# Design review of a nanobody against ZapA

The target was cell division protein ZapA from Nitrososphaerota.

Target sequence: MIIQEITVNGKKFNLRLADQSIMEARRLKALYNAAYEDPESFEEVSSAISNTINQLATYVEPEVSDSDLDGVIQAIMKVVEEKSKEVAELKKPETSEKLRKEPGKAHKTRKKSKK

Starting nanobody, numbered sequentially along the chain: QVQLVESGGGLVQPGGSLRLSCAASGFTVSSTSMTWVRQAPGKGPEWIATIFSDGSAYYDDSTKGRFTISRDNAKNTLYLQMTSLKPEDTALYYCAKFQFLLIDGRWHFEMYRGPGTQVTVSS

Structure prediction before any mutation:
Amino acid sequence: MIIQEITVNGKKFNLRLADQSIMEARRLKALYNAAYEDPESFEEVSSAISNTINQLATYVEPEVSDSDLDGVIQAIMKVVEEKSKEVAELKKPETSEKLRKEPGKAHKTRKKSKK
Amino acid sequence: QVQLVESGGGLVQPGGSLRLSCAASGFTVSSTSMTWVRQAPGKGPEWIATIFSDGSAYYDDSTKGRFTISRDNAKNTLYLQMTSLKPEDTALYYCAKFQFLLIDGRWHFEMYRGPGTQVTVSS
Repeated sequence: MIIQEITVNGKKFNLRLADQSIMEARRLKALYNAAYEDPESFEEVSSAISNTINQLATYVEPEVSDSDLDGVIQAIMKVVEEKSKEVAELKKPETSEKLRKEPGKAHKTRKKSKK
Repeated sequence: QVQLVESGGGLVQPGGSLRLSCAASGFTVSSTSMTWVRQAPGKGPEWIATIFSDGSAYYDDSTKGRFTISRDNAKNTLYLQMTSLKPEDTALYYCAKFQFLLIDGRWHFEMYRGPGTQVTVSS
């Protein structure tokens, strides 16, 4: 569960994301990238983005206006990304950097972080 | 009513430089991510660079080191500084933002972009 205040355009919003919705917020970043880079699937990507946005908007109070929504969504993605990094750092006993630097070595580091 | 109007394109020789501008109205450029995209004739759109609300910028590898995205918040304007231009940079360049429309209680995603400015790199 993420519970956090975010500030967008000088306004404050309260964000409440359940753990299941965190994965949806992370997926949104990938969908945004796809919208720029794959015009042949743009309508499918656009529909997926719309569904995700409507779900995420239900987790923010007060209700988000047209002019603030874009900034609210970006703030949510940053919060989710920061929390994902924070969790990974707590589970990383020096080994994530070594795994990236030493791809053939490693398993003394235990892959207990999930996939 | 989001409006984006690009300018600064033109004909330039290989190795040359141009600065593109994107004048924005209906929203504040610093409150959202802003993106430059280009489209060559007969090809799909190609992402170039994004500047986020916190000012951090990210670039596609093909233009990294040659192109710089920036903004002037007082003028509500986005820029793309292009240097060391190559013939393969010939394209229609446009700025874009994601736009969300509330219709009957649901948000609908659209990508909003200006009409673009033509950049032609030819010897």

All structures and binding effects described here were predicted by computation, and none was measured.

1. With S33G in CDR1 and F98A in CDR3, the candidate ranked about the same as the start. Neither molecule could be placed reliably on the target, so no contacts explained the result. The start remained the working design.

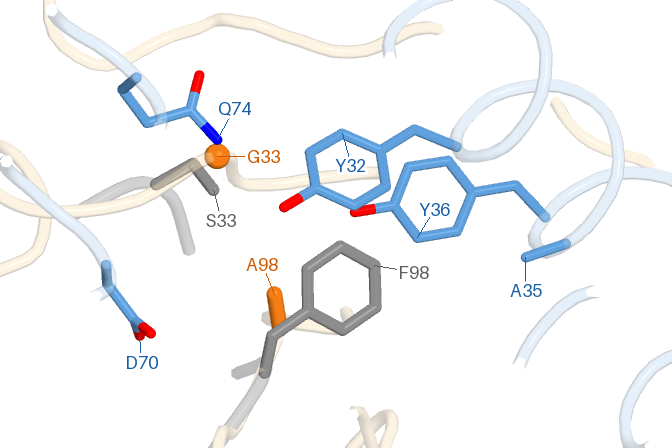
Binder changes S33G and F98A near target Y32, Y36 and D70, with old side chains gray, new ones orange and target residues blue. In every panel, a dashed line is a polar contact in that particular model; the text follows the consensus of the predictions, so the two can differ.

2. W107Y and F109V, both in CDR3, ranked better and were carried forward. A credible pose emerged, with binder Y107 against target N54, D66 and L69, hydrogen bonding to D66 and, through its backbone, to N54. Binder V109 rested on target S46 and I49, its backbone bonded to S50. The smaller valine may have fitted this helix more easily, although neither change was tested alone.

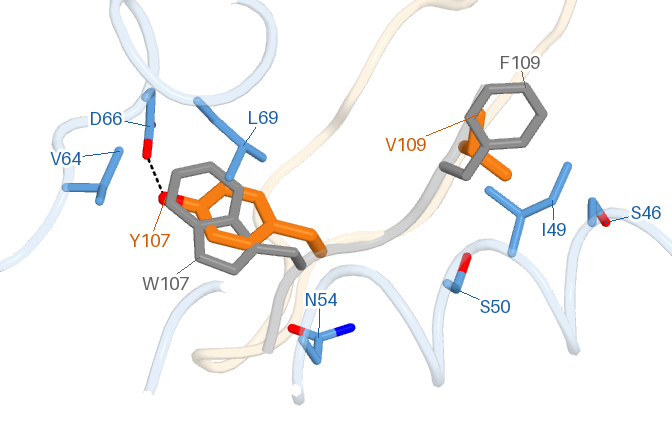
W107Y and F109V beside target S46, I49, N54, D66 and L69.

3. Pairing F52S in CDR2 with R106S in CDR3 ranked worse. Binder F52 had lain against target Q74, while binder R106 had hydrogen bonded to target N51 and leaned on N54. The candidate had no dependable pose, perhaps because serine was too short to replace those contacts.

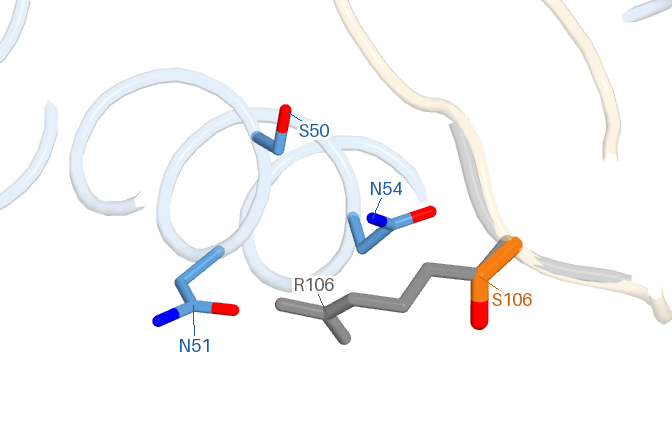
R106S with target S50, N51 and N54.

4. The candidate carrying F52G and the CDR3 change E110G ranked worse. Binder G52 made no lasting contact, and hydrogen bonds from binder S53 to target Q74 and binder W47 to target E37 disappeared, although binder M111 gained target P39. Position 110 only grazed target F42 either way, making the loss at 52 the likelier cause.

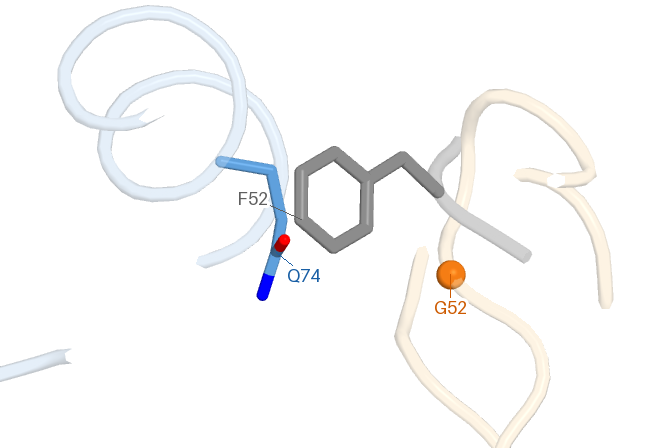
F52G next to target Q74.

5. F52L with F100N in CDR3 ranked worse. The pose shifted, but binder L52 still met target Q74. Binder F100 had covered target I53, L69 and D70, whereas asparagine reached only L69. A small polar amide probably suited this largely hydrophobic patch less well than a ring.

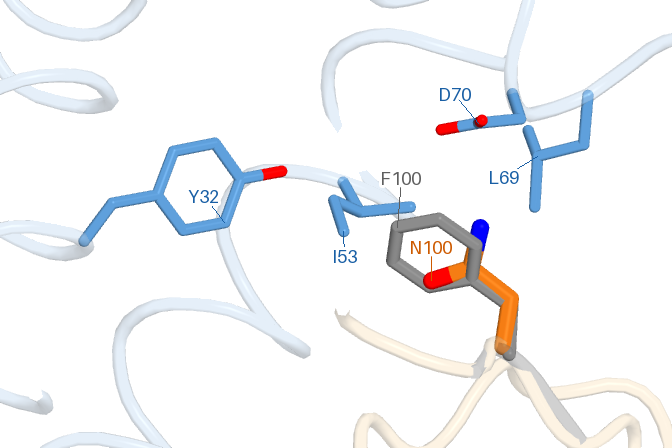
F100N among target Y32, I53, L69 and D70.

6. Together, F52W and Y107M ranked far worse. No reliable pose remained to preserve the contact of binder F52 with target Q74, or those of binder Y107 with target N54, D66 and L69. Methionine lacked tyrosine's ring and hydroxyl, and tryptophan added bulk at 52; either could have been responsible.

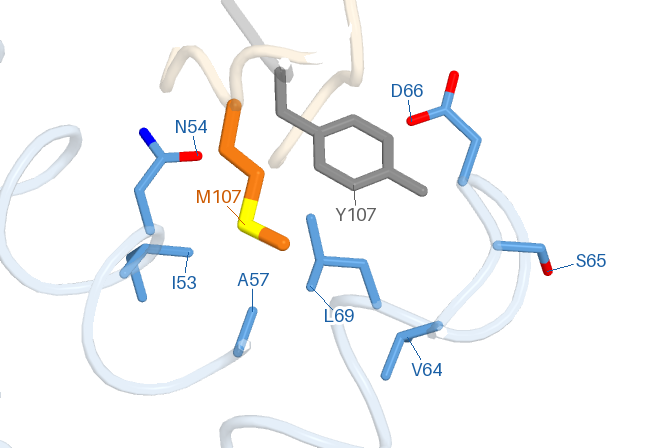
Y107M facing target I53, N54, D66 and L69.

7. The CDR2 changes F52I and S53R ranked far better and entered the working design. In a shifted pose, binder I52 sat on target G71 rather than Q74. Binder R53 traded serine's hydrogen bonds with target Q74 for packing on N9 and a salt bridge to D68, despite the positive K11 nearby. Binder S33 moved from target Q74 to D70, and binder T35 lost its hold on target Y36 as binder P45 gained contact there. The salt bridge plausibly helped, but its effect could not be separated from that of I52.

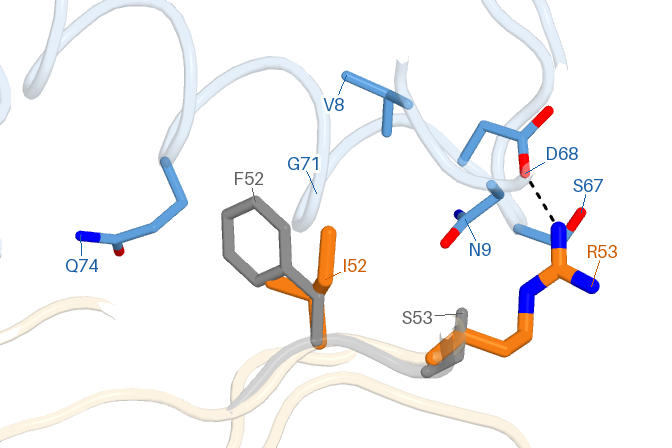
F52I and S53R near target N9, D68, G71 and Q74, with the old binder laid onto the new pose.

8. S33N and T35L in CDR1 ranked far worse. Binder S33 had hydrogen bonded to target D70 through both backbone and side chain, while binder T35 had only brushed target Y36. The candidate could not be positioned with confidence, so crowding by the larger side chains was only a possible explanation.

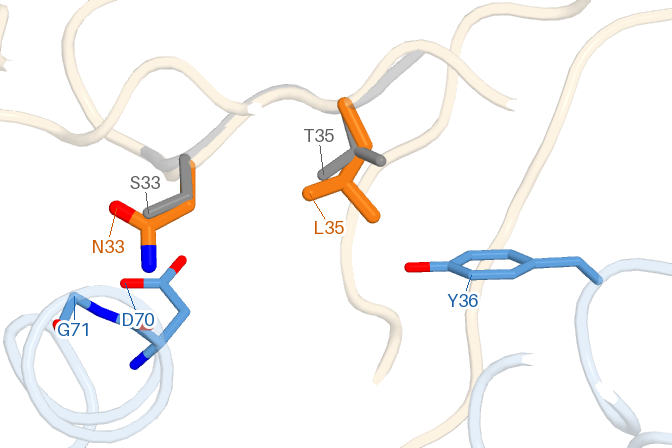
S33N and T35L laid onto the earlier design's pose, beside target Y36, D70 and G71.

9. With R53K and F98I, the candidate ranked worse. Binder K53 kept the contact with target N9 and the salt bridge to D68, and added hydrogen bonds to S67. Binder I98 retained target Y32 and Y36 but lost A35. Since the charge pairing survived, reduced packing at 98 seemed the more probable cost.

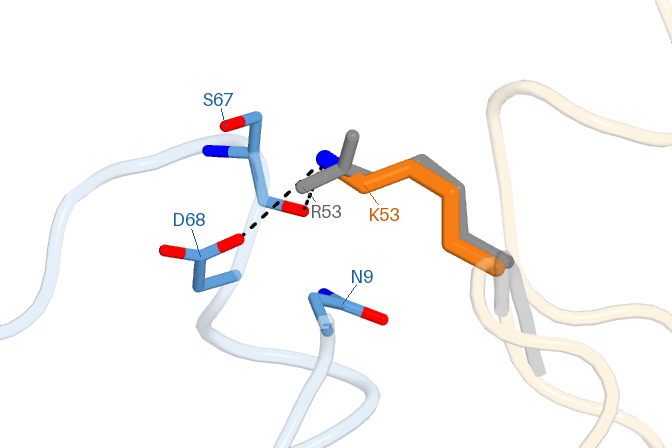
R53K with target N9, S67 and D68.

10. Combining I52E with L101S in CDR3 ranked far worse. Binder E52 left target G71 for Q74 and a salt bridge to K78, and as the pose moved, binder S33 lost its side-chain bond and packing with target D70. Position 101 scarcely reached target D66 in either form. The new charge pair apparently did not repay the rearrangement.

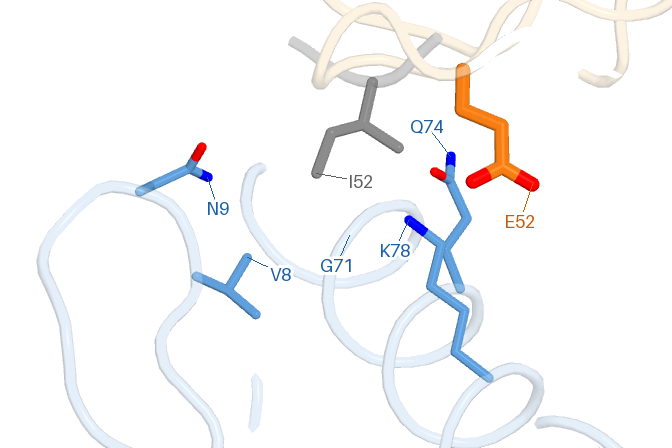
I52E near target G71, Q74 and K78.

11. F98Y and F100I ranked far worse than the working design. Binder Y98 exchanged target A35 for F42, and binder I100 kept target L69 and D70 but fell short of I53. The backbone bond from binder L102 to target D66 also went. Phenylalanine's flat, nonpolar ring may have been the closer fit at either position or both.

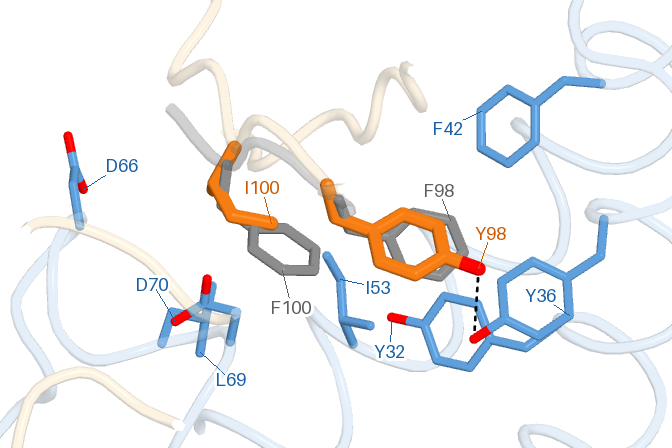
F98Y and F100I among target Y32, Y36, F42, I53 and L69.

12. The CDR3 changes L102A and Y107A ranked far worse. Binder A102 gave up packing and a backbone bond with target D66. Binder A107 kept its backbone bonds to target S50 and N54, but lost the ring's contacts with I53, N54, A57 and L69 and the hydroxyl's bond to the V64 backbone. Backbone bonding alone seemed insufficient for this loop.

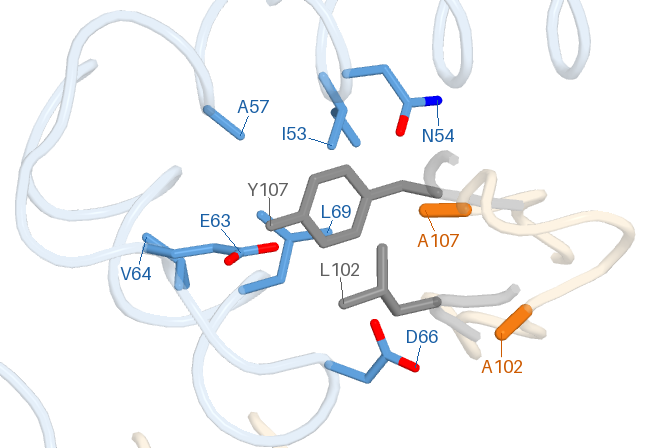
L102A and Y107A beside target I53, N54, A57, D66 and L69.

13. A candidate with A96L and M111V, both in CDR3, ranked worse. Binder L96 touched target Y36 as alanine had, and binder W47 joined it. Binder M111 had spanned target A35, Y36 and F42, but valine reached only F42, suggesting that this patch favored a longer side chain at 111.

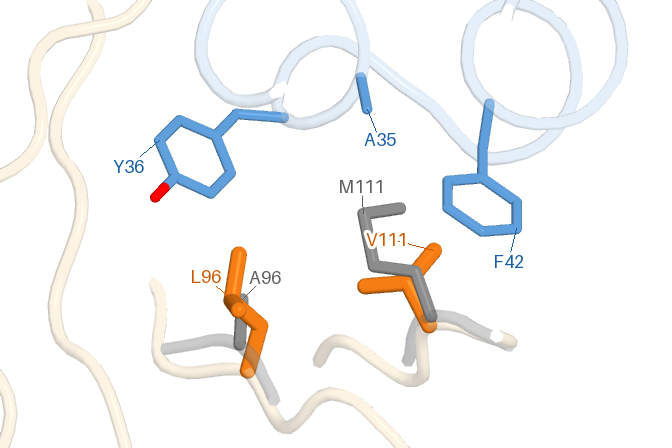
A96L and M111V against target A35, Y36 and F42.

14. R53Q with A96P ranked far worse. Neutral binder Q53 stayed on target N9 and bonded to the S67 backbone, but formed no salt bridge to D68. Binder P96 still met target Y36, while binder Y58 lost target Q74. The missing charge was one plausible cause, and proline's restriction of the backbone another.

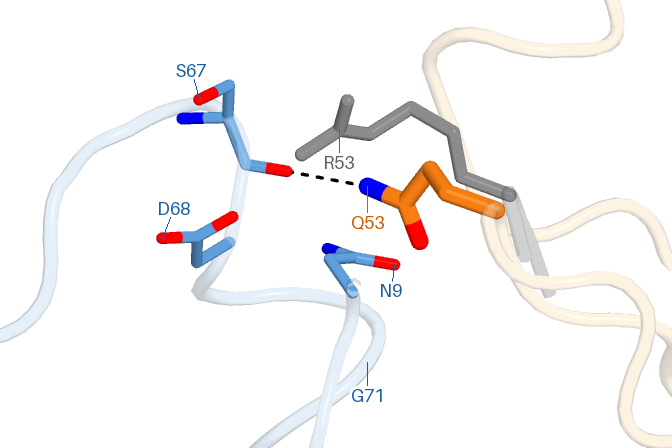
R53Q near target N9, S67, D68 and G71.

15. R106S and Y107W together ranked far worse. Binder S106 lost the hydrogen bond to target N51 and most contact with N54. Binder W107 kept its backbone bonds and its packing on target I53, N54 and L69, exchanging A57 and V64 for S65 and D66. Binder L102 lost its backbone bond to target D66. With 107 still well packed, losing the arginine looked the likelier cost.

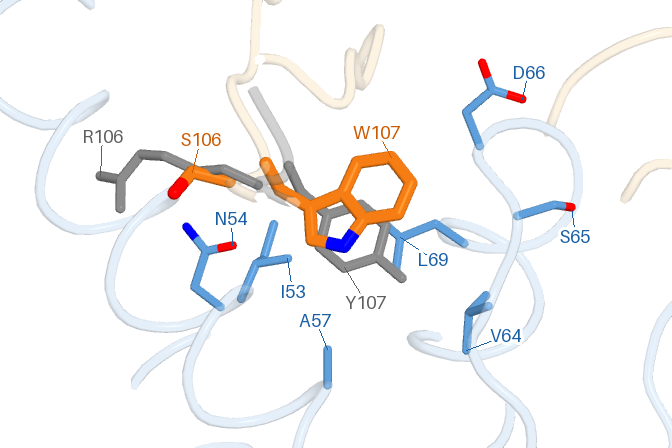
R106S and Y107W with target I53, N54, S65, D66 and L69.

16. Y58D in CDR2 and V109W ranked far worse. Binder Y58 had lain along target Q74, A75 and K78, where aspartate held no stable contact. Binder W109 spread beyond target F42 and I49 to Y32, A35, S46 and I53, but binder I52 and A96 lost target G71 and Y36, respectively. The extra bulk may have disturbed packing elsewhere, or simply failed to offset the missing tyrosine.

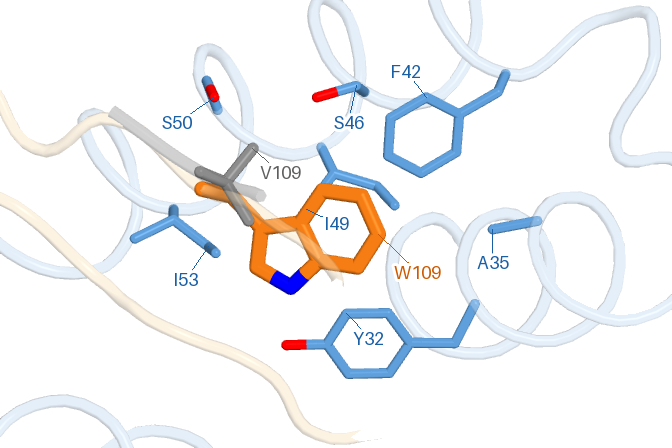
V109W among target Y32, F42, S46, I49 and I53.

17. With Y107W and M111F, the candidate ranked better and became the working design. Binder W107 made the same contacts as in candidate 15, again without the bond from binder L102 to target D66. Binder F111 covered target A35, Y36 and F42 as methionine had, perhaps fitting those aromatic neighbors more snugly. The contrast with candidate 15 pointed to keeping R106, adding F111 or both, and left tryptophan's own effect unresolved.

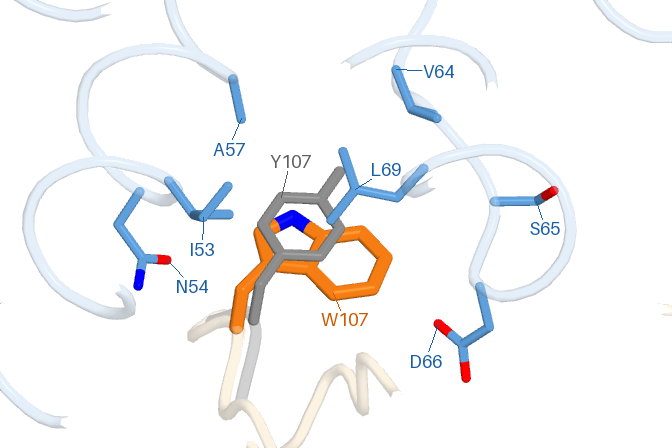
Y107W beside target I53, N54, S65, D66 and L69.

18. D54Q in CDR2 and W107T ranked far worse. Binder Q54 stayed on target N9, its side-chain bond moving to the G10 backbone. Binder T107 still bonded to target S50 and N54 but lost the ring's packing. The pose shifted, separating binder F100 from target I73 and binder R106 from target N54, and new hydrogen bonds elsewhere apparently did not compensate.

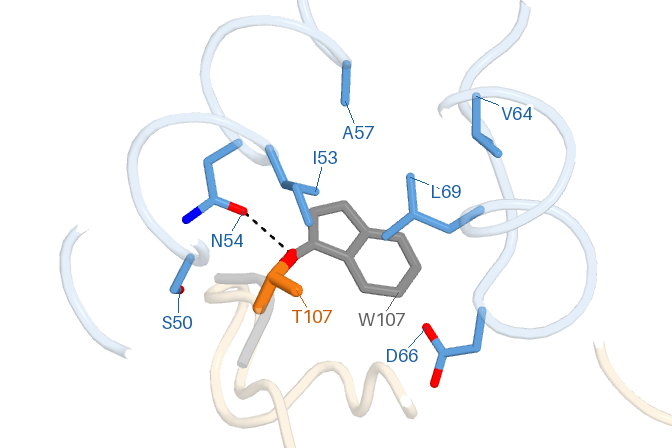
W107T facing target S50, I53, N54, D66 and L69.

Candidate 17 was the best overall, ranking far better than the start, with a confidently predicted interface. It carried F52I, S53R, F109V and M111F, and position 107 had returned to tryptophan.

Final sequence: QVQLVESGGGLVQPGGSLRLSCAASGFTVSSTSMTWVRQAPGKGPEWIATIIRDGSAYYDDSTKGRFTISRDNAKNTLYLQMTSLKPEDTALYYCAKFQFLLIDGRWHVEFYRGPGTQVTVSS

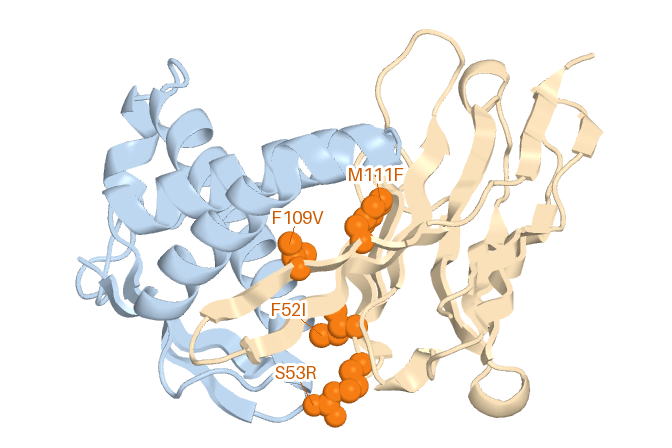
The whole final complex, with the target pale blue, the binder pale orange and side chains that differ from the start as orange spheres.

The predictions favored a binder with a hydrophobic, largely aromatic CDR3, although paired changes left individual contributions inferred. Phenylalanines at binder 98 and 111 covered target A35, Y36 and F42, and binder F100 covered target I53 and L69. Binder 107 suited tryptophan or tyrosine against target I53, N54 and L69, flanked by a compact valine at 109 and an arginine at 106 reaching target N51.

Outside CDR3, they favored binder S33 bonding to target D70, binder I52 on target G71, a positive residue at binder 53 facing target D68, binder D54 on target N9, and binder Y58 along target Q74 and K78. They argued against removing the rings at binder 58, 98, 100 or 107, shortening 106 or 111, enlarging 33 or 109, and placing an acid at 52. An added salt bridge or broader packing did not improve predicted binding when established contacts were lost with it.